# Designing a nanobody against PqqD

The target is coenzyme PQQ synthesis protein D (PqqD) from Actinomycetes.

Target sequence: MALKLRPGVFDAETEYGIVLLDGDSGEYYDLNGTGALVLRTLMAGGTAGQAAQALTEEYGVSLDDATRDVRDLLADLRSARLVEQ

Starting nanobody, numbered sequentially rather than by an antibody scheme: EVQLVESGGGLVQAGGSLRLSCAASGFPVSKFTMGWYRQAPGKQRVVVASIFTNSLKRYANSVKGRFTISRDNAKNTVYLQMNSLKPEDTAVYYCARFDNETSEEPDSWGQGTQVTVSS

Folding the sequences together gives this model.
Amino acid sequence: MALKLRPGVFDAETEYGIVLLDGDSGEYYDLNGTGALVLRTLMAGGTAGQAAQALTEEYGVSLDDATRDVRDLLADLRSARLVEQ
Amino acid sequence: EVQLVESGGGLVQAGGSLRLSCAASGFPVSKFTMGWYRQAPGKQRVVVASIFTNSLKRYANSVKGRFTISRDNAKNTVYLQMNSLKPEDTAVYYCARFDNETSEEPDSWGQGTQVTVSS
């Protein structure tokens, strides 16, 4: 199942990652290259495992570290109320 | 004991830059959402930027593209790089630590550092 942004949240690609706009609050959020790769993978329907694998391949981090980074980013996105679920 | 000590404020001309520092003790900055708030004369204290425990950063629309929050875990310090400063940015800037469960309201504050932007 693809990760979905909360209704009213919009994403845009930048030179350095992804920007998320919360249209309800007017606040914006910034994700760097690693966070952007994870978000893109999950929004395209990839699993957390596939996002972690993509991180290892592109950034050379261990699979254990990548798995933790994916989990932590999901927690941050939920805490900021940017995603459904 | 949780302590947050801000530094780096001062007087700067419009268009200039400042970098604020928040030295933390009693807890690791890597484990908490950290933020910068500001309070202009006669106004309520409002959030300017937050940095979550991983790579996510949040910014108020009024500072879009001009301010950058960051942290150095080895120095246990959070920074606010402020570029293209405007007179409207004049305020006391406060470092804050957020409650880990909600990341919506700070549970600890520094004493603040004054930033004054002249035209």

All structures and outcomes here are computed predictions, not laboratory measurements.

## 1. L56Y

Problem: The starting nanobody is the current lead. What happens when L56Y puts an aromatic ring into its CDR2?

Solution: The variant scores far below the lead and is dropped. Binder L56 nestles among target Y29, L31, D76, L77 and L82, whereas the tyrosine version yields no reliable model of the complex. This mostly hydrophobic pocket probably lacks room for a larger ring with a polar tip.

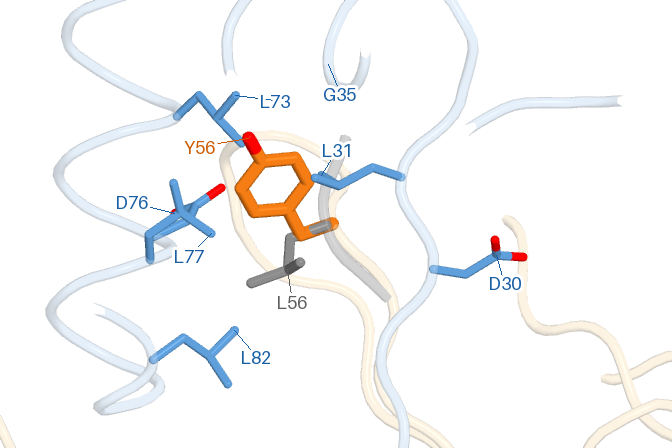
L56Y laid onto the earlier design's pose, with the old side chain gray, the new one orange and target residues, including L31, L73, L77 and L82, blue. In every panel, a dashed line is a polar contact in that particular model; a bond that most other predictions lack is treated as absent in the text.

## 2. F52I+Y59W

Problem: How does the nanobody fare with two CDR2 aromatics replaced, F52I+Y59W?

Solution: It underperforms badly in silico, so the lead stands. Binder F52 rests against target Y29, D76 and A80, while binder Y59 lies against target Y28 and shares a backbone hydrogen bond with it. The variant cannot be placed with confidence, and the effect of losing one ring cannot be separated from that of enlarging the other.

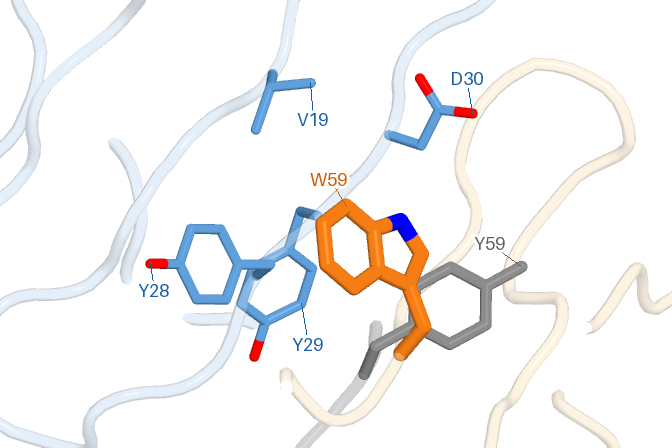
Y59W beside target V19, Y28, Y29 and D30.

## 3. K57H+R58Y

Problem: K57H+R58Y trades two long, basic CDR2 side chains for rings. What is the effect?

Solution: The pair is predicted to impair binding severely and is not kept. In the lead, binder K57 pairs its backbone with that of target D30, and binder R58 lies against target E27 and Y29. No dependable pose emerges for the variant. Removing positive charge near acidic residues may be costly, but either substitution could be responsible.

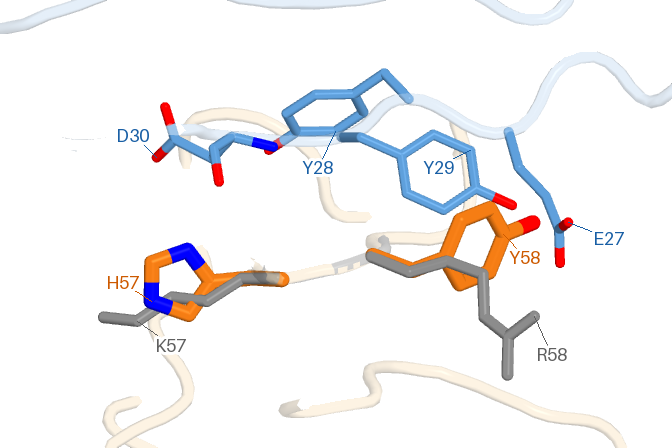
K57H+R58Y laid onto the earlier design's pose, near target E27, Y28, Y29 and D30.

## 4. S103A

Problem: What follows when S103A removes a hydroxyl from CDR3?

Solution: The variant scores level with the current lead, which stays. Binder S103 hydrogen-bonds to target S79, and alanine still bonds to that residue through its backbone. The hydroxyl therefore seems dispensable.

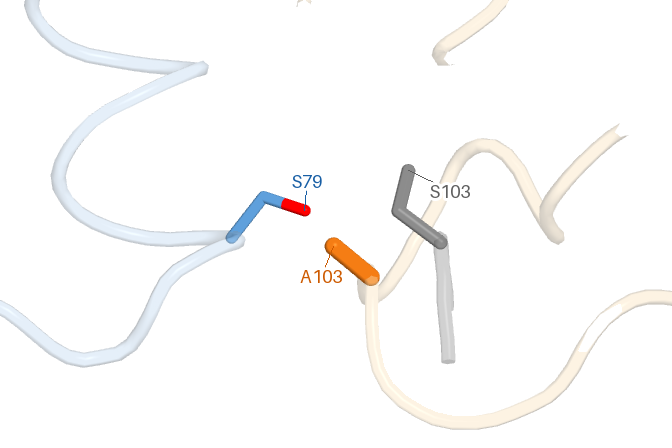
S103A next to target S79.

## 5. R58N

Problem: R58N places a short, neutral amide in CDR2. How does it compare?

Solution: This substitution is expected to hurt greatly, and arginine stays. Binder R58 contacts target E27 and Y29, but with asparagine the binding arrangement becomes uncertain. Arginine plausibly suits this spot because it is long enough to lie along a tyrosine ring while bringing positive charge near a glutamate.

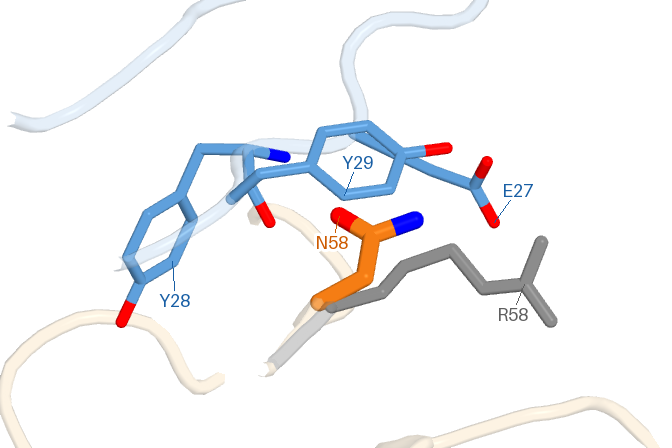
R58N laid onto the earlier design's pose, beside target E27, Y28 and Y29.

## 6. R58G

Problem: What if R58G removes that side chain altogether?

Solution: The variant scores far below the lead and is discarded. Where arginine leans on target E27 and Y29, glycine only grazes target Y28 and Y29. A new hydrogen bond from binder N54 to target D69 evidently does not make up for the missing side chain.

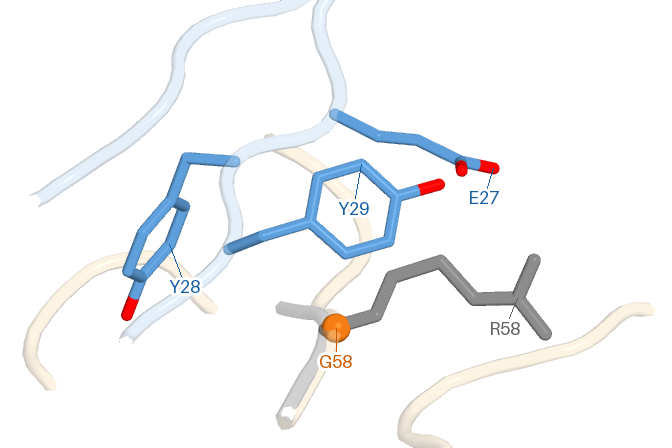
R58G with target E27, Y28 and Y29.

## 7. F52V

Problem: How does F52V, a small branched side chain in place of a CDR2 ring, perform?

Solution: It underperforms by a wide margin in silico, leaving the lead unchanged. Binder F52 spans target Y29 on a strand and target D76 and A80 on a helix. The valine variant has no trustworthy pose, perhaps because valine is too short to bridge them.

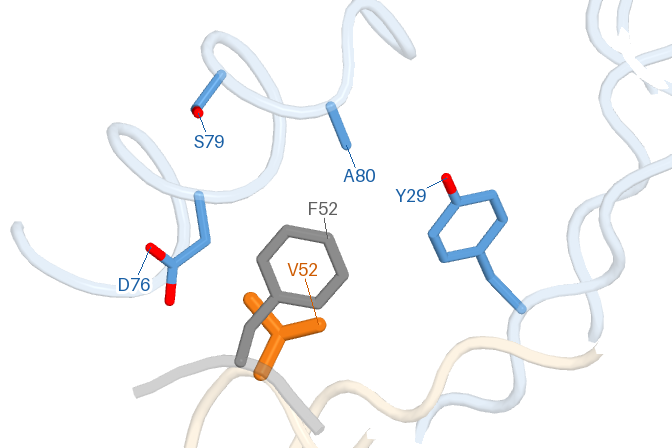
F52V among target Y29, D76, S79 and A80.

## 8. S55T+R58L

Problem: S55T+R58L adds a methyl group and removes a charge in CDR2. What results?

Solution: The pair is predicted to impair binding sharply and is set aside. Serine and threonine at binder position 55 both merely brush the target around L31, N32, G35 and L73. Binder L58 touches target E27 and Y29 just as arginine does, so the contacts do not explain the drop. Lost charge would fit the other position 58 variants, although S55T may contribute.

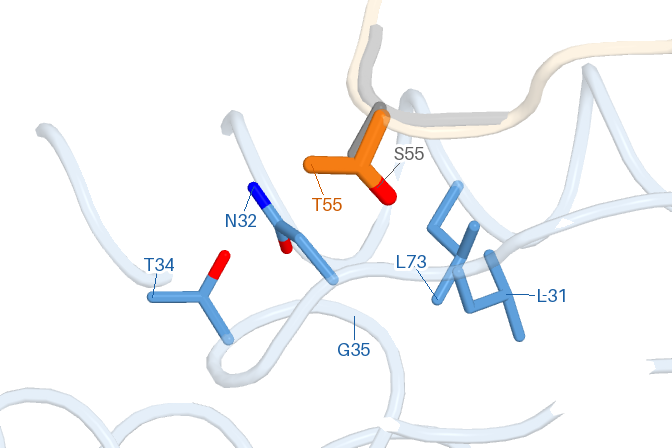
S55T near target L31, N32, T34, G35 and L73.

## 9. N54S

Problem: What does N54S do by exchanging a CDR2 amide for a hydroxyl?

Solution: The variant scores far above the starting design and becomes the current lead. Binder N54 touches target D72 and hydrogen-bonds through its backbone to target D76. Serine keeps both interactions, settles against target L73 and D76, and adds a side-chain hydrogen bond to D76. Its short hydroxyl appears well placed to donate to the carboxylate, and the gain comes even though binder L56 loses contact with target L82.

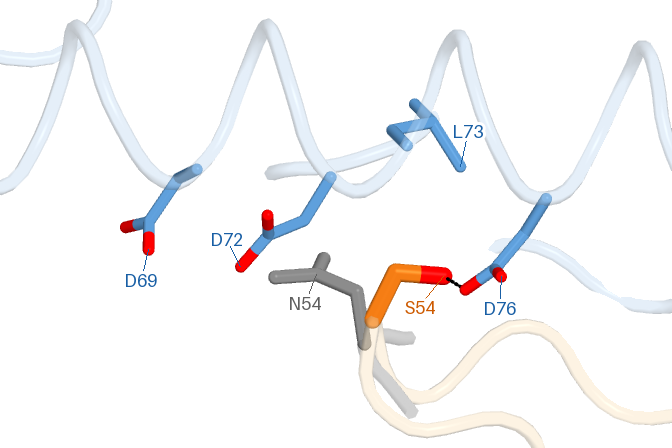
N54S beside target D69, D72, L73 and D76.

## 10. E101G

Problem: With N54S carried forward, how does E101G in CDR3 fare?

Solution: It makes no clear difference in silico and is not adopted here. Neither glutamate nor glycine at binder position 101 holds a lasting contact with the target, so the charge probably matters little to the interface.

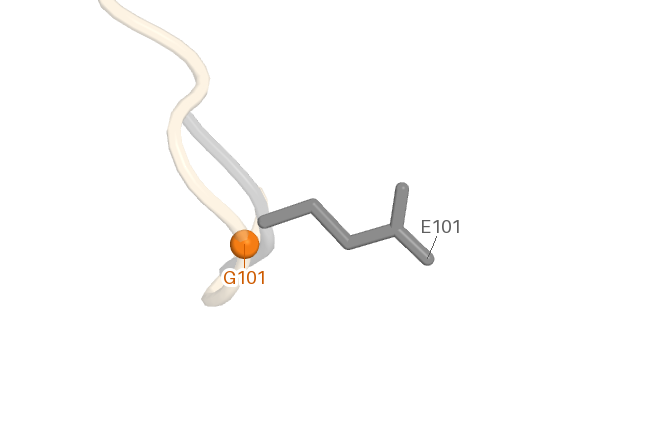
E101G, with no target residue close enough to be drawn.

## 11. L56I

Problem: L56I moves the branch point of a hydrophobic CDR2 side chain. What changes?

Solution: The variant scores about the same as the lead, so leucine stays. Binder L56 contacts target Y29, L31 and D76. Isoleucine keeps Y29 and L31 and trades D76 for target L73 and L77, while the backbone of binder T102 gains a hydrogen bond to target S79. The pocket seems to accept either aliphatic shape at this size, unlike the bulkier tyrosine.

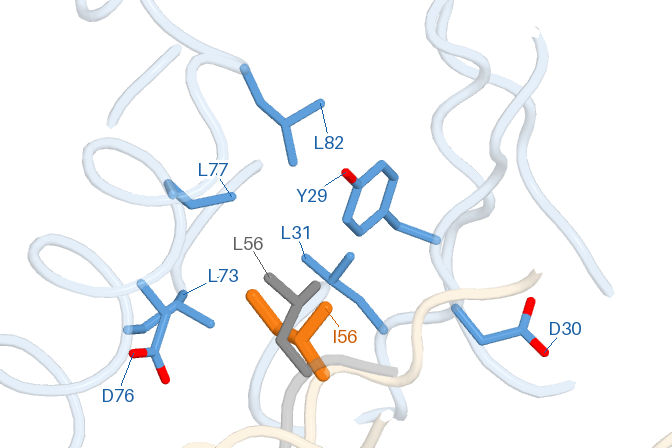
L56I amid target residues including Y29, L31, L73, D76 and L77.

## 12. S54K

Problem: S54K sets a positive side chain beside the target's acidic helix. How does it compare with serine?

Solution: It underperforms in silico, and serine is retained. Lysine forms a salt bridge with target D69 and keeps the contact with target D72 and the backbone bond to target D76. Elsewhere, binder T53 gains a backbone bond to target D76, and binder L56 regains target L82. However, serine's close fit against target L73 and D76 and its side-chain hydrogen bond are gone, which apparently outweighs these additions.

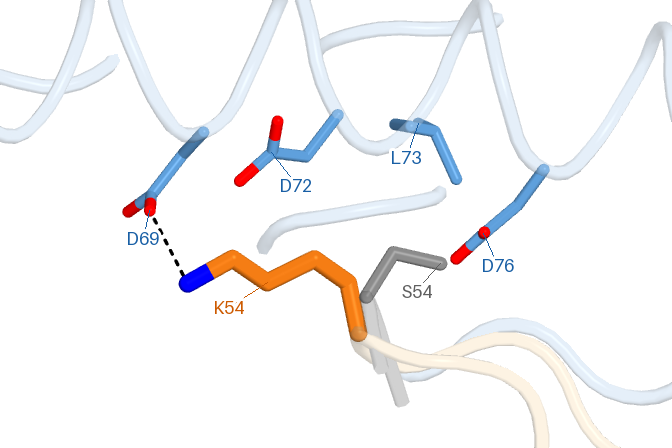
S54K alongside target D69, D72, L73 and D76.

## 13. F52N

Problem: What happens when F52N replaces the CDR2 phenyl ring with a polar amide?

Solution: The substitution is expected to hurt severely and is rejected. In the current lead, binder F52 sits against target Y29 and D76, but with asparagine no convincing complex is modelled. Together with F52V, this suggests that a small side chain, polar or not, cannot replace the ring's broad surface.

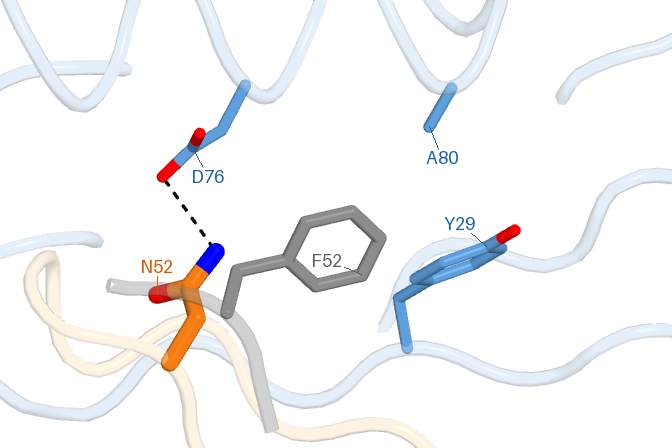
F52N with target Y29, D76 and A80.

## 14. S54D

Problem: How does the nanobody respond to a short, acidic CDR2 side chain, S54D?

Solution: The variant scores far below the lead and is dropped. Serine touches target D72, L73 and D76 and hydrogen-bonds to D76, whereas aspartate retains only the L73 contact. Its carboxylate cannot donate a hydrogen bond and is probably repelled by target D72 and D76.

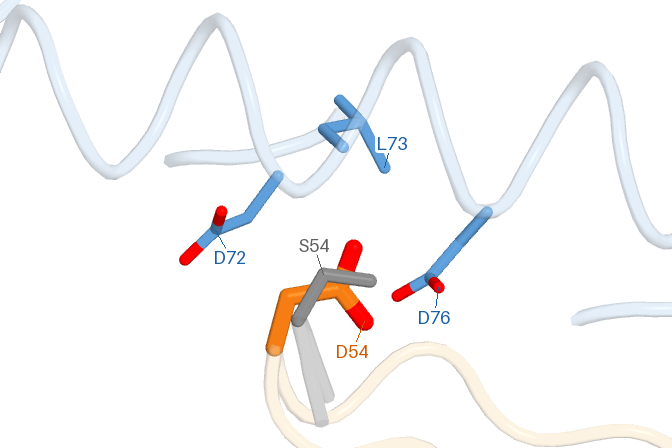
S54D near target D72, L73 and D76.

## 15. F52L+Y59N

Problem: F52L+Y59N swaps two CDR2 rings for an aliphatic side chain and an amide. What is the outcome?

Solution: The pair is predicted to impair binding, so the lead holds. Leucine at binder position 52 keeps target D76 but loses target Y29. Binder N59 preserves tyrosine's backbone pairing and contact with target Y28, adding hydrogen bonds to the Y28 backbone and target D30. Binder R58 gains a salt bridge to target E27 and a hydrogen bond to target Y29, and binder N61 meets target G26. The extra polar bonds may not repay the lost aromatic surface, though neither substitution is tested alone.

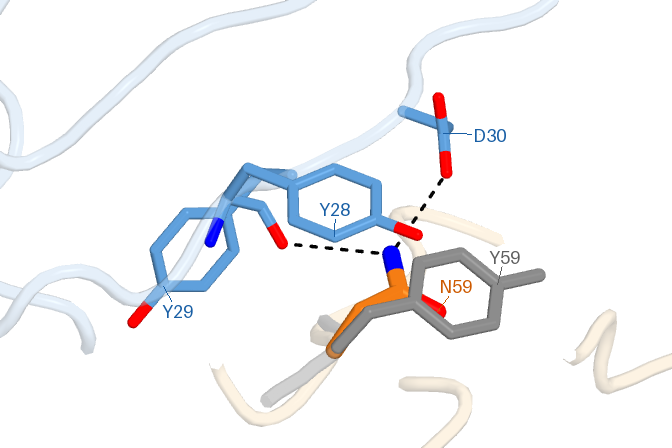
Y59N beside target Y28, Y29 and D30.

## 16. F52W+Y59P

Problem: What about tryptophan and proline at the same positions, F52W+Y59P?

Solution: This variant underperforms heavily in silico and is not kept. It has no reliable pose to compare with the lead, where binder F52 meets target Y29 and D76 and binder Y59 pairs with target Y28. Proline lacks a backbone amide hydrogen and could disrupt that pairing, while tryptophan could crowd its site. The blame cannot be assigned to either.

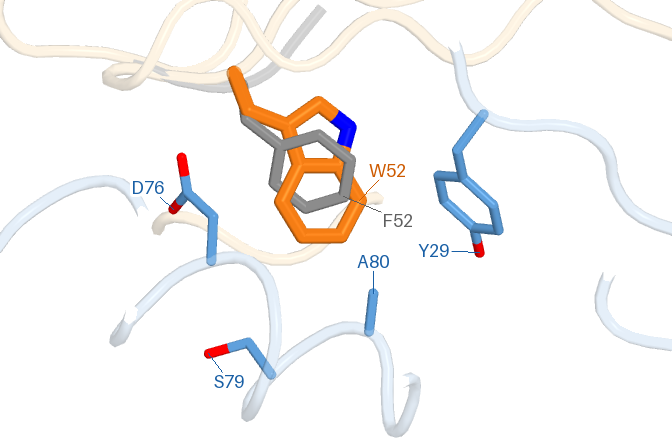
F52W among target Y29, D76, S79 and A80.

## 17. K31S

Problem: K31S removes a positive charge from CDR1. What is the effect?

Solution: Predicted binding is essentially unchanged, and the lead keeps its lysine. Neither residue at binder position 31 engages the target consistently, which probably explains the indifference.

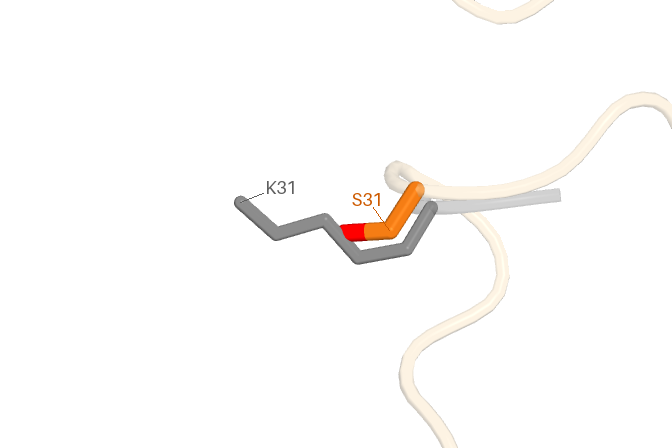
K31S, with no target residue near enough to appear.

## 18. T53V+E101G

Problem: T53V+E101G combines a hydroxyl-to-methyl swap in CDR2 with the CDR3 glycine tried earlier. How does it fare?

Solution: It outperforms the current lead in silico and replaces it. Binder T53 only skims target D76, whereas valine rests against target D72 and hydrogen-bonds through its backbone to D76. Binder position 101 still makes no lasting contact. Because E101G alone is neutral on the same lead, T53V is the likely source of the gain, perhaps by seating the loop more closely against the helix.

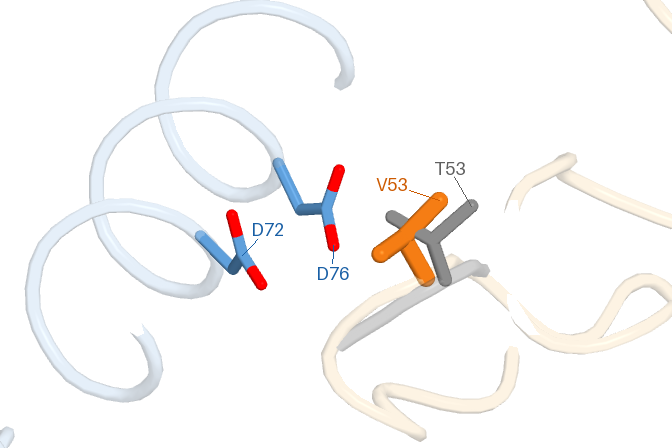
T53V next to target D72 and D76.

## What this target wants from a binder

The best design overall carries T53V+N54S+E101G. It scores far above the starting nanobody, and its interface is predicted with confidence.

Final sequence: EVQLVESGGGLVQAGGSLRLSCAASGFPVSKFTMGWYRQAPGKQRVVVASIFVSSLKRYANSVKGRFTISRDNAKNTVYLQMNSLKPEDTAVYYCARFDNGTSEEPDSWGQGTQVTVSS

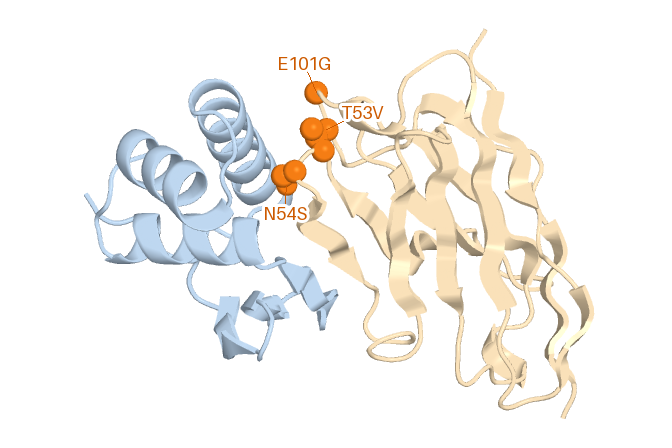
The whole final complex, with the target pale blue, the binder pale orange and the side chains that differ from the start as orange spheres.

The predictions favor an interface carried by CDR2, which engages both a strand and a helix of the target. Against the helix, they favor serine at binder position 54, hydrogen-bonded to target D76, and probably valine at position 53, against target D72. Asparagine, lysine and aspartate all score below serine at position 54.

Between helix and strand, the predictions favor phenylalanine at binder position 52 and leucine or isoleucine at position 56. Small residues at 52 and tyrosine at 56 are expected to hurt greatly.

Along the strand, they favor preserving the backbone pairing of binder K57 and Y59 with target D30 and Y28, although side-chain preferences there remain uncertain because those positions change only in double substitutions. Binder position 58 does best as arginine, beside target E27 and Y29, and every variant that replaces it scores far lower.

At the edges, binder framework residue K64 touches target Y28, and binder position 103 reaches target S79 as either serine or alanine. The substitutions at binder positions 31 and 101, which make no lasting contact, are expected to matter little.